Interviewer: The target is a DNA-binding helix-turn-helix protein from Actinomyces, possibly a single domain of it: MSDPTFDFALTLRCYRKRLGLDQAELAELLNVTQATISRWEAGIRAPRDPVEVLMHLHELSDVFDDIVDDVIALAMSDAAGRVILTTYQINEHWWLADERARDLALPASMHQAATAQAAREISADDGTVVTIRASR

The starting binder is a nanobody: EVQVVESGGGLVQPGGSLRLSCAASGFTISTDLRGLGWYRQAPGNQHERVAIITPFGRTEYPDSVKGRFTISRDNAKNTGYLQMNSLKSEDTAVYYCAAQLRNQGGKDYWGQGTQVTVSS

Folding the sequences together gives this model.
Amino acid sequence: MSDPTFDFALTLRCYRKRLGLDQAELAELLNVTQATISRWEAGIRAPRDPVEVLMHLHELSDVFDDIVDDVIALAMSDAAGRVILTTYQINEHWWLADERARDLALPASMHQAATAQAAREISADDGTVVTIRASR
Amino acid sequence: EVQVVESGGGLVQPGGSLRLSCAASGFTISTDLRGLGWYRQAPGNQHERVAIITPFGRTEYPDSVKGRFTISRDNAKNTGYLQMNSLKSEDTAVYYCAAQLRNQGGKDYWGQGTQVTVSS
């Protein structure tokens, strides 16, 4: 907070974008309003406790990393050796399949971002062809 | 050295149950595991994944075993399990556990397999 080289607003925006969240979705997870996230990212106002907000972002980032691991672990292969990753377009579809995602109210956009990262990790290893599809 | 070792296979009658174990060494299931899967292979067939559990605790099963097989893990014993109920003759196969570790790309560590035979 008092470090003049630390840019909380930009740091918040970077974490939000990496997590695949829009401002409203992050607001829900942090239990603040979308307007609050908007003002923080614009640098108009700082949170009362920016360390606490950063701790929450780190916790969300740890959850994100677990989702990436889940996507890779659950991946299927077809007979041609293509890897098929499954993601969700609707929160409720993911929440039916994953109790922890439901209990933490994680948005499907977070799963989609994690899936893109998983696809990149798999294809970068040896050029394996990766296909992403929606779960029913 | 990273290893998994299966145990618990055997001969069982149709309708019976078995619990397979996958003892892990050289890594810690609670911290290092990306995914733990059970696979089976009958003579003349390709490998079929019959269960997977992820670090988040998410599990998946193919329709052929859904409702009959349950994957779990015991972090304190550093061991994974496959509970197989209502066994059928078509479940006869060699069963393997395979571990994916975090930060290892897609590399799997396979056990040697344990035979499950379902016969009258």
């Amino acid at each position: 907070m008092s470090d003049p080289t630390f840019d909380f607003a930009l740091t918040l925006r970077c974490y939000r974008k990496r997590l695949g969240l829009d401002q409203a979705e992050l607001a829900e997870l942090l239990n603040v309003t979308q307007a609050t996230i908007s003002r923080w990212e614009a640098g108009i106002r700082a949170p009362r406790d920016p360390v606490e907000v950063l701790m929450h972002l780190h916790e969300l980032s740890d959850v994100f990393d677990d989702i990436v691991d889940d996507v890779i672990a659950l991946a299927m292969s077809d007979a041609a050796g293509r890897v098929i990753l499954t993601t969700y377009q609707i929160n409720e579809h993911w929440w039916l399949a994953d109790e922890r995602a439901r209990d933490l109210a994680l948005p499907a956009s977070m799963h989609q971002a994690a899936t893109a990262q998983a696809a990149r990790e798999i294809s970068a290893d040896d050029g394996t062809v990766v296909t992403i599809r929606a779960s029913r | 050295e990273v290893q998994v070792v299966e145990s618990g296979g055997g001969l069982v009658q149709p309708g019976g149950s078995l619990r397979l174990s996958c003892a892990a060494s050289g890594f810690t299931i609670s911290t290092d595991l990306r995914g733990l899967g059970w696979y089976r292979q009958a003579p003349g067939n390709q490998h079929e994944r019959v269960a997977i559990i992820t670090p988040f605790g998410r599990t998946e099963y193919p329709d052929s075993v859904k409702g009959r097989f349950t994957i779990s893990r015991d972090n304190a014993k550093n061991t994974g399990y496959l509970q197989m109920n209502s066994l059928k003759s078509e479940d006869t196969a060699v069963y393997y556990c395979a571990a994916q570790l975090r930060n290892q790309g897609g590399k799997d560590y396979w056990g040697q397999g344990t035979q499950v035979t379902v016969s009258s």

Where do they meet?

Designer: Mainly along a target helix carrying acidic D66, D69 and D70 and nonpolar I72, A73 and L74. Binder R34 and R102 form salt bridges there, CDR2 lies against the helix, and framework R49 hydrogen-bonds to the backbone of target A73, L74 and A75. Numbering is sequential along each chain, with no antibody scheme. These structures and outcomes are all predictions, so experiments might disagree.

Interviewer: Binder framework residue E60 rests on target L74, and Q100 in CDR3 grazes target I72 and A73. How would affinity compare with E to I at position 60 and Q to I at position 100?

Designer: It is predicted to be lower. The variant has no reliable pose, so contacts cannot explain the loss, and neither change can be singled out.

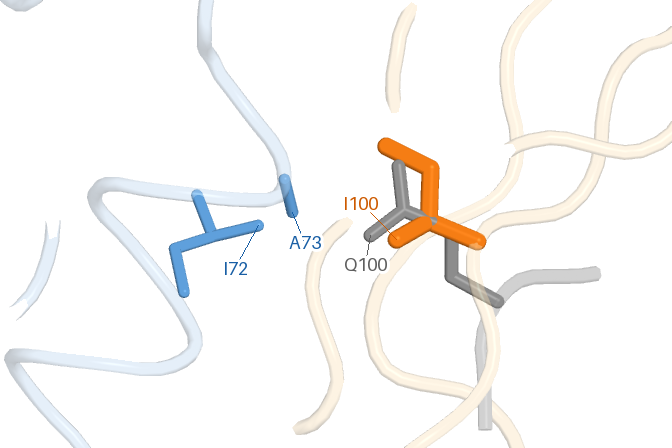
Q to I at position 100 near target I72 and A73, with the old side chain gray, the new one orange and target residues blue. Throughout, dashed lines are the polar contacts of just the one model drawn; the text follows the consensus of the predictions, so the two can differ.

Interviewer: F56 in CDR2 lies against target V63, D66, D70 and R100. With F to D at position 56, does the binder hold on as well?

Designer: No, its predicted hold is weaker. The new contacts are uncertain, but aspartate would plausibly be repelled by target D66 and D70.

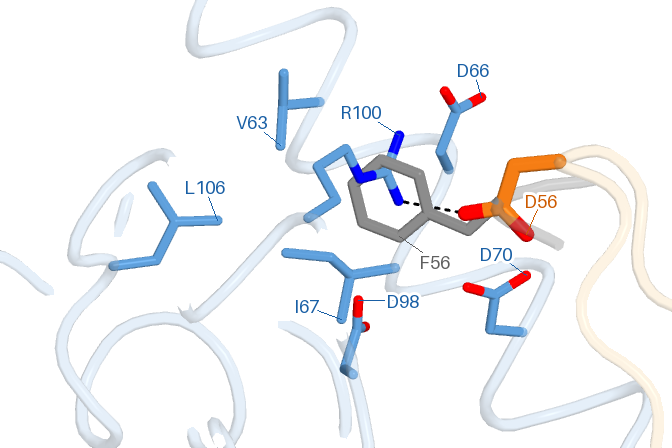
F to D at position 56, near target V63, D66, D70 and R100.

Interviewer: Also in CDR2, P55 brushes target D70, while R58 contacts target L74 and hydrogen-bonds to Y88. What is the impact of P to H at position 55 with R to Y at position 58?

Designer: Computed binding strength decreases, and no dependable pose emerges. Two new aromatic rings may crowd the loop, though either change could be responsible.

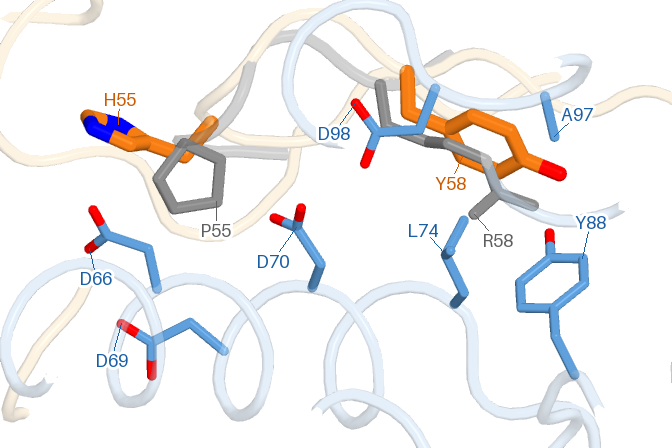
P to H at position 55 and R to Y at position 58, near target D70, L74 and Y88.

Interviewer: G35 in CDR1 just reaches target A73. Would G to V at position 35 compromise the hold?

Designer: Yes, the prediction suggests so. Valine's placement is unresolved, but there may be little room for a side chain so near the helix.

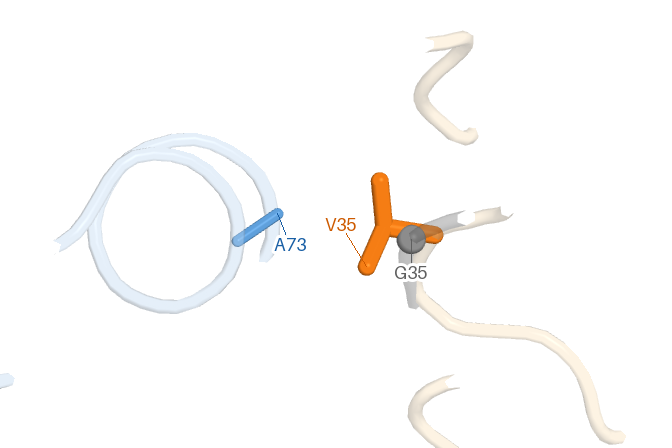
G to V at position 35, beside target A73.

Interviewer: Back to binder R58, with its contacts to target L74 and Y88. Does R to I at position 58 outperform the starting design?

Designer: Yes, it is predicted to bind better and becomes the baseline. I58 sits against target D70 and D98. Binder R34 gains contact with target A73 but loses a salt bridge to E121. A compact, branched side chain may settle here more easily than a long, flexible one.

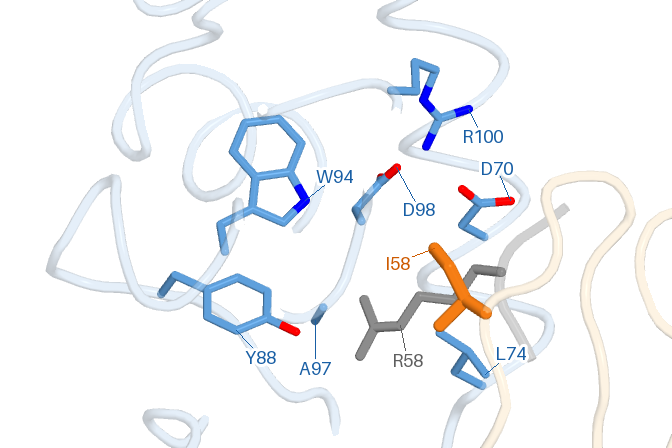
R to I at position 58, among target D70, L74, Y88 and D98.

Interviewer: R34 in CDR1 now lies along target D69, I72 and A73, with a salt bridge to D69, and binder E60 meets target L74. How is affinity affected by R to L at position 34 with E to D at position 60?

Designer: The predicted effect is strongly negative, with no trustworthy pose. Leucine cannot form the salt bridge, and the shorter aspartate may miss L74, but their effects are not separated.

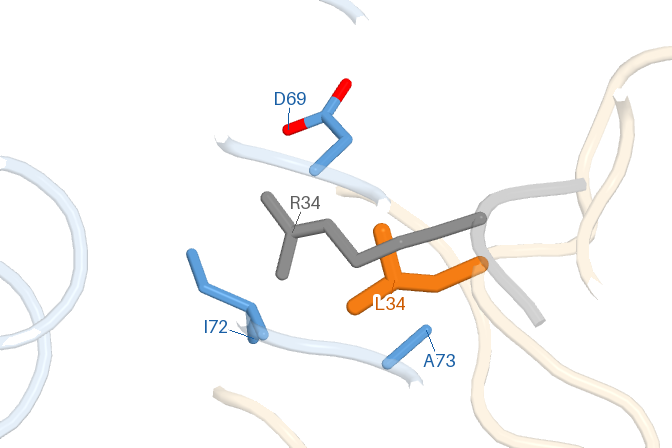
R to L at position 34, beside target D69, I72 and A73.

Interviewer: Binder Q100 only skims target I72 and A73. Imagine just Q to W at position 100. How would affinity compare?

Designer: It is predicted to be far lower than the baseline's. No convincing pose shows why, though tryptophan may be too bulky for the space.

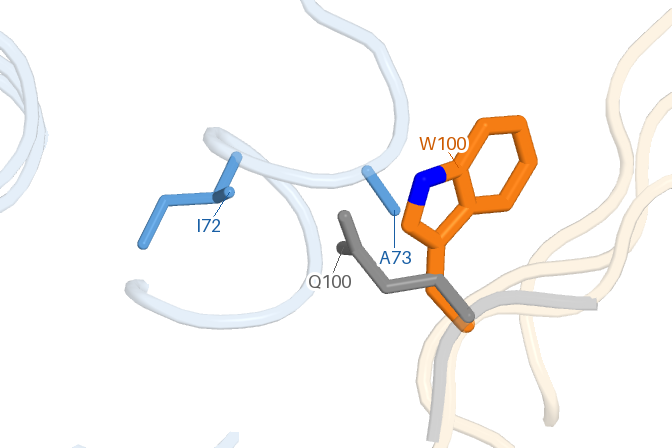
Q to W at position 100, overlaid on the baseline pose near target I72 and A73.

Interviewer: And with Q to G at position 100, removing that lightly touching side chain, does the binder hold on as well?

Designer: No, the modelled hold weakens. G100 makes no consistent target contact, although binder I52 gains one with target A73. Glutamine may help support the shape of CDR3, which glycine would loosen.

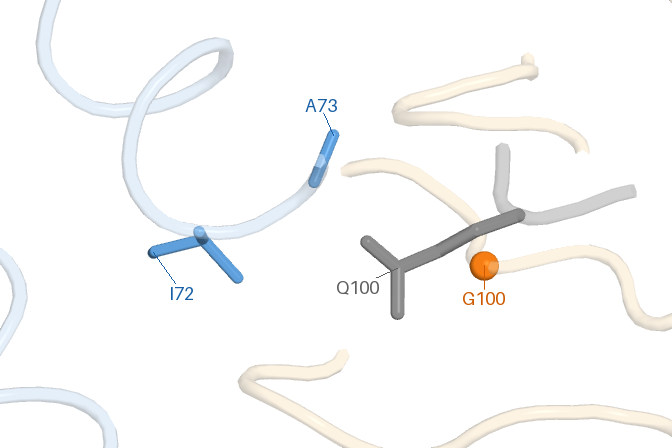
Q to G at position 100, near target I72 and A73.

Interviewer: Binder P55 has only glancing contact with target D70. What does P to G at position 55 do to binding strength?

Designer: Predicted strength increases, and the change joins the baseline. G55 touches D70 just as lightly, so contacts do not explain the gain. Perhaps replacing rigid proline lets CDR2 relax against the helix.

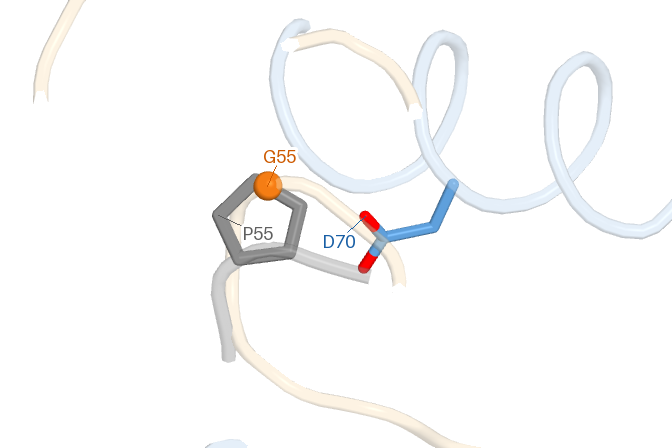
P to G at position 55, beside target D70.

Interviewer: Binder T54 hydrogen-bonds to target D70 and presses against it and L74, which binder E60 also touches. Would T to Y at position 54 with E to I at position 60 compromise the hold?

Designer: Yes, severely, according to the prediction, and the pose is uncertain. Tyrosine may be too long to preserve threonine's hydrogen bond, but the change at 60 could also contribute.

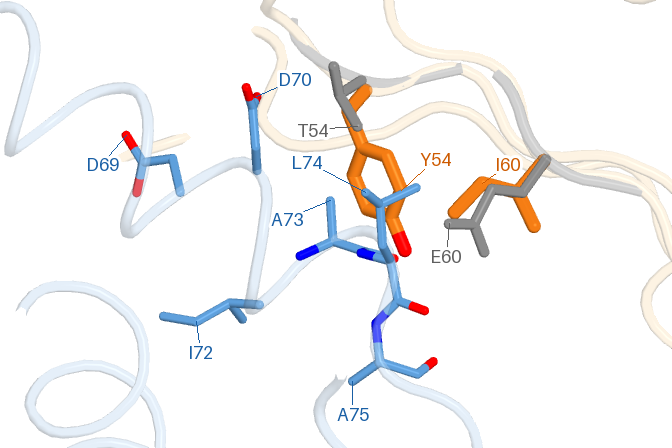
T to Y at position 54 and E to I at position 60, overlaid on the baseline pose near target D70, A73 and L74.

Interviewer: I52 in CDR2 leans on target L74. Does I to W at position 52 outperform the baseline?

Designer: No, it is predicted to bind far worse, with no reliable placement. Both residues are hydrophobic, so tryptophan's size and shape are the likelier problem.

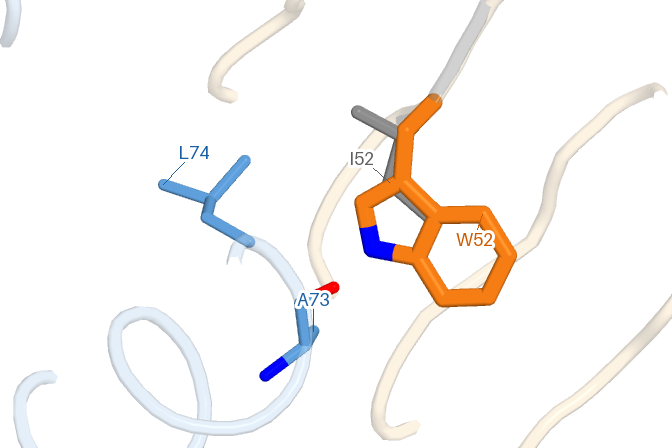
I to W at position 52, overlaid on the baseline pose beside target A73 and L74.

Interviewer: R102 in CDR3 forms salt bridges with target D66 and D69. Is the effect of R to T at position 102 positive, negative or null?

Designer: About null for predicted affinity, so the baseline keeps arginine. T102 loses both bridges and merely grazes D69. Those charge pairs may earn little more than the cost of shedding water and fixing a flexible side chain.

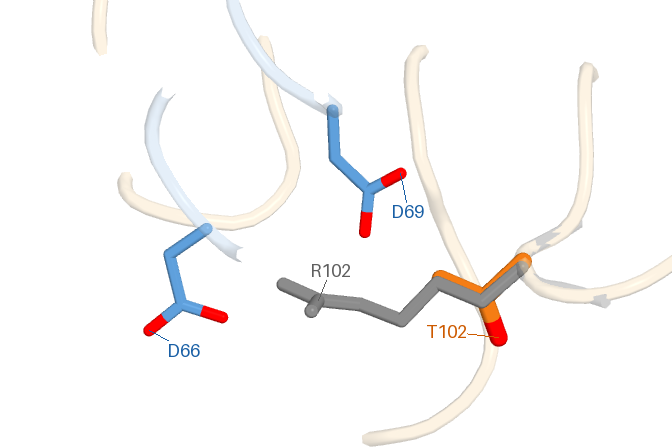
R to T at position 102, near target D66 and D69.

Interviewer: Take E to K at position 60, which touches target L74, together with R to S at position 102, replacing that same bridging arginine. How would affinity compare?

Designer: It is computed to be lower. K60 still meets L74 and S102 hydrogen-bonds to target D69, but binder I58 loses contact with target D70. Since threonine is tolerated at 102, the charge reversal at 60 is a suspect, though neither change is isolated.

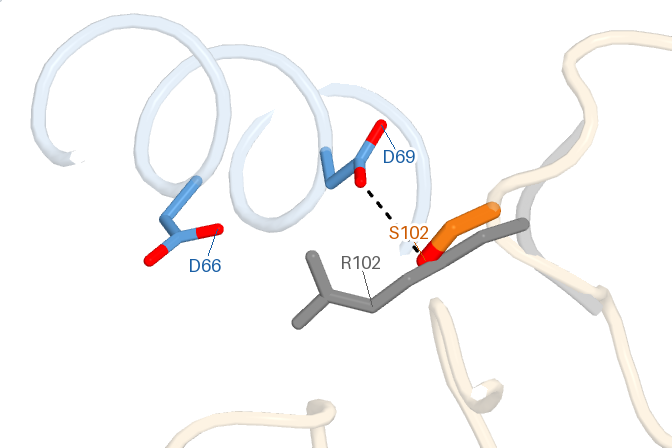
R to S at position 102, near target D66 and D69.

Interviewer: In the current baseline, binder F56 rests only on target R100. With F to T at position 56, does the binder hold on as well?

Designer: Yes, its predicted hold is far better, and this becomes the baseline. T56 fits against target D66 and D70 and hydrogen-bonds to D70, while binder T54 gains contact with target A73. A small, neutral hydroxyl donor seems to suit this acidic patch, where aspartate would bring a like charge.

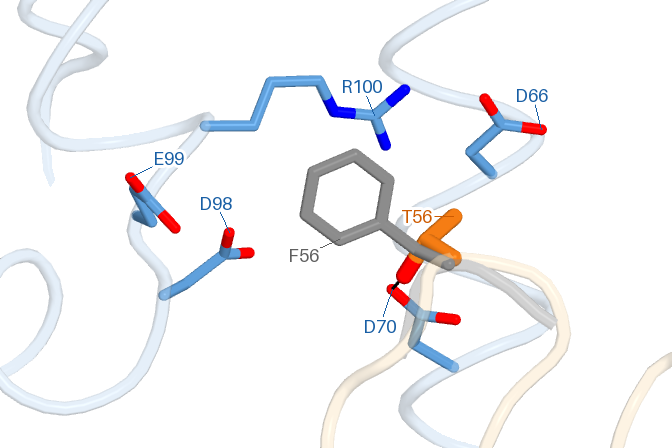
F to T at position 56, near target D66, D70 and R100.

Interviewer: Binder R34 pairs with target D69 and lies on I72, while binder Q100 brushes target I72 and A73. What is the impact of R to N at position 34 with Q to F at position 100?

Designer: Modelled binding strength falls sharply. N34 only skims target D69, I72 and A73, and F100 finds no lasting contact. Binder R49 loses its backbone hydrogen bond to target A73, and binder R102 its bridge to target D66. The lost charge, the added bulk or both may unsettle the interface.

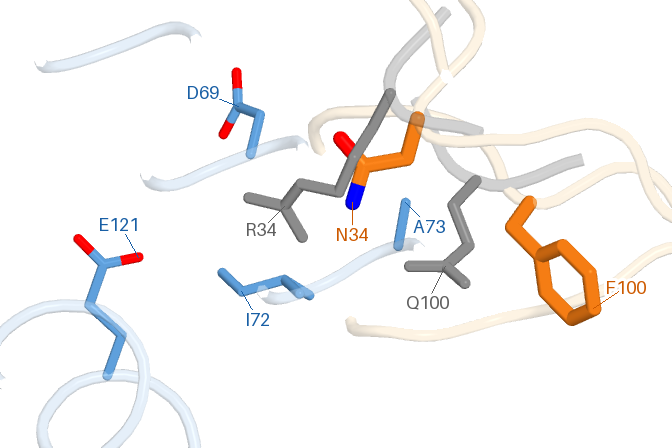
R to N at position 34 and Q to F at position 100, near target D69, I72 and A73.

Interviewer: Binder G35 still scarcely meets target A73. Would G to F at position 35 compromise the hold?

Designer: Yes, a large loss is predicted. F35 does press against A73, but binder R49 loses its hydrogen bond to the backbone of target L74. As with valine, added bulk may keep the helix from seating closely.

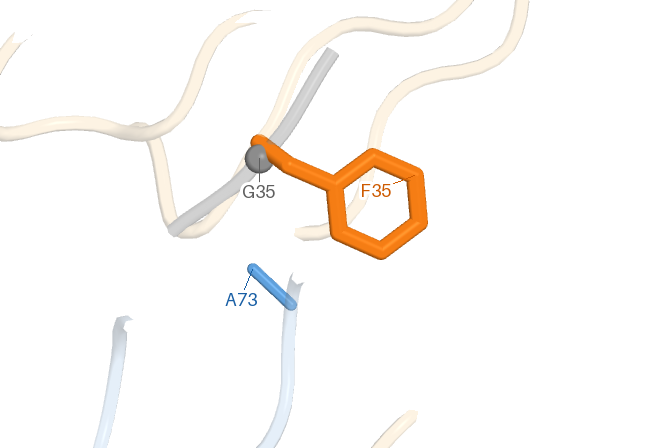
G to F at position 35, beside target A73.

Interviewer: Binder I58 contacts target D70, L74 and D98, and binder R34 retains its D69 bridge and I72 contact. Does R to A at position 34 with I to N at position 58 outperform the baseline?

Designer: No, predicted binding is far worse. A34 hardly reaches the helix, while N58 meets target L74 and hydrogen-bonds to Y88. Binder T54 loses its D70 hydrogen bond and A73 contact, binder T56 trades target D66 for D98 and R100, and binder Q100 settles on target A73. CDR2 appears to shift, and either change could be the cause.

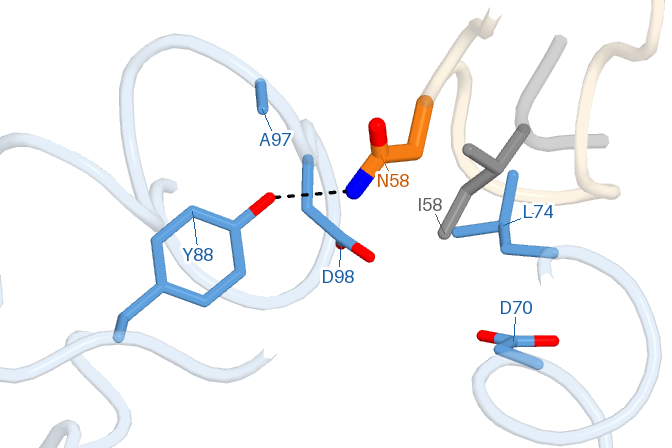
I to N at position 58, among target D70, L74, Y88 and D98.

Interviewer: In CDR3, R102 bridges to target D66 and D69, and G106 grazes target D125. What is the effect of R to K at position 102 with G to M at position 106?

Designer: Positive for predicted affinity, so both are kept. K102 only brushes D66 and D69, while M106 nestles against target I72, E121, I122 and D125. Methionine's flexible, nonpolar chain plausibly extends the interface, but neither change is tried alone.

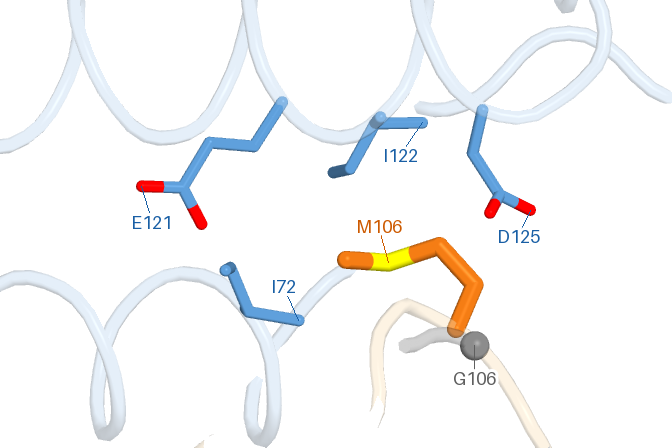
G to M at position 106, among target I72, E121, I122 and D125.

Interviewer: Which design ranks best overall?

Designer: That variant, which is predicted to bind far better than the start and has a confidently modelled interface. It carries G55, T56, I58, K102 and M106: EVQVVESGGGLVQPGGSLRLSCAASGFTISTDLRGLGWYRQAPGNQHERVAIITGTGITEYPDSVKGRFTISRDNAKNTGYLQMNSLKSEDTAVYYCAAQLKNQGMKDYWGQGTQVTVSS

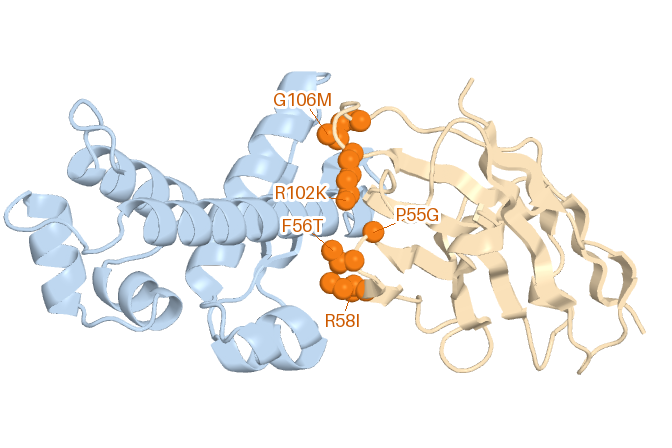
The whole final complex, with the target pale blue, the binder pale orange and side chains that differ from the start as orange spheres.

Interviewer: So what does this target want from a binder?

Designer: The predictions favor small hydrogen-bond donors, binder T54 and T56, facing target D70, and moderately sized hydrophobic residues, binder I52 and I58, around target L74. Binder R34 pairs with target D69 and binder E60 rests on L74. Every variant replacing either fares worse, though always alongside another change. Binder R49 holds the target backbone but is never varied.

They also favor glycine at binder positions 35 and 55 and glutamine at 100. Methionine at 106, reaching target I72 and I122, is favored together with lysine at 102, where salt bridges appear dispensable. They argue against negative charge at 56, added bulk at 35, tryptophan at 52 or 100, and stripping away the side chain at 100.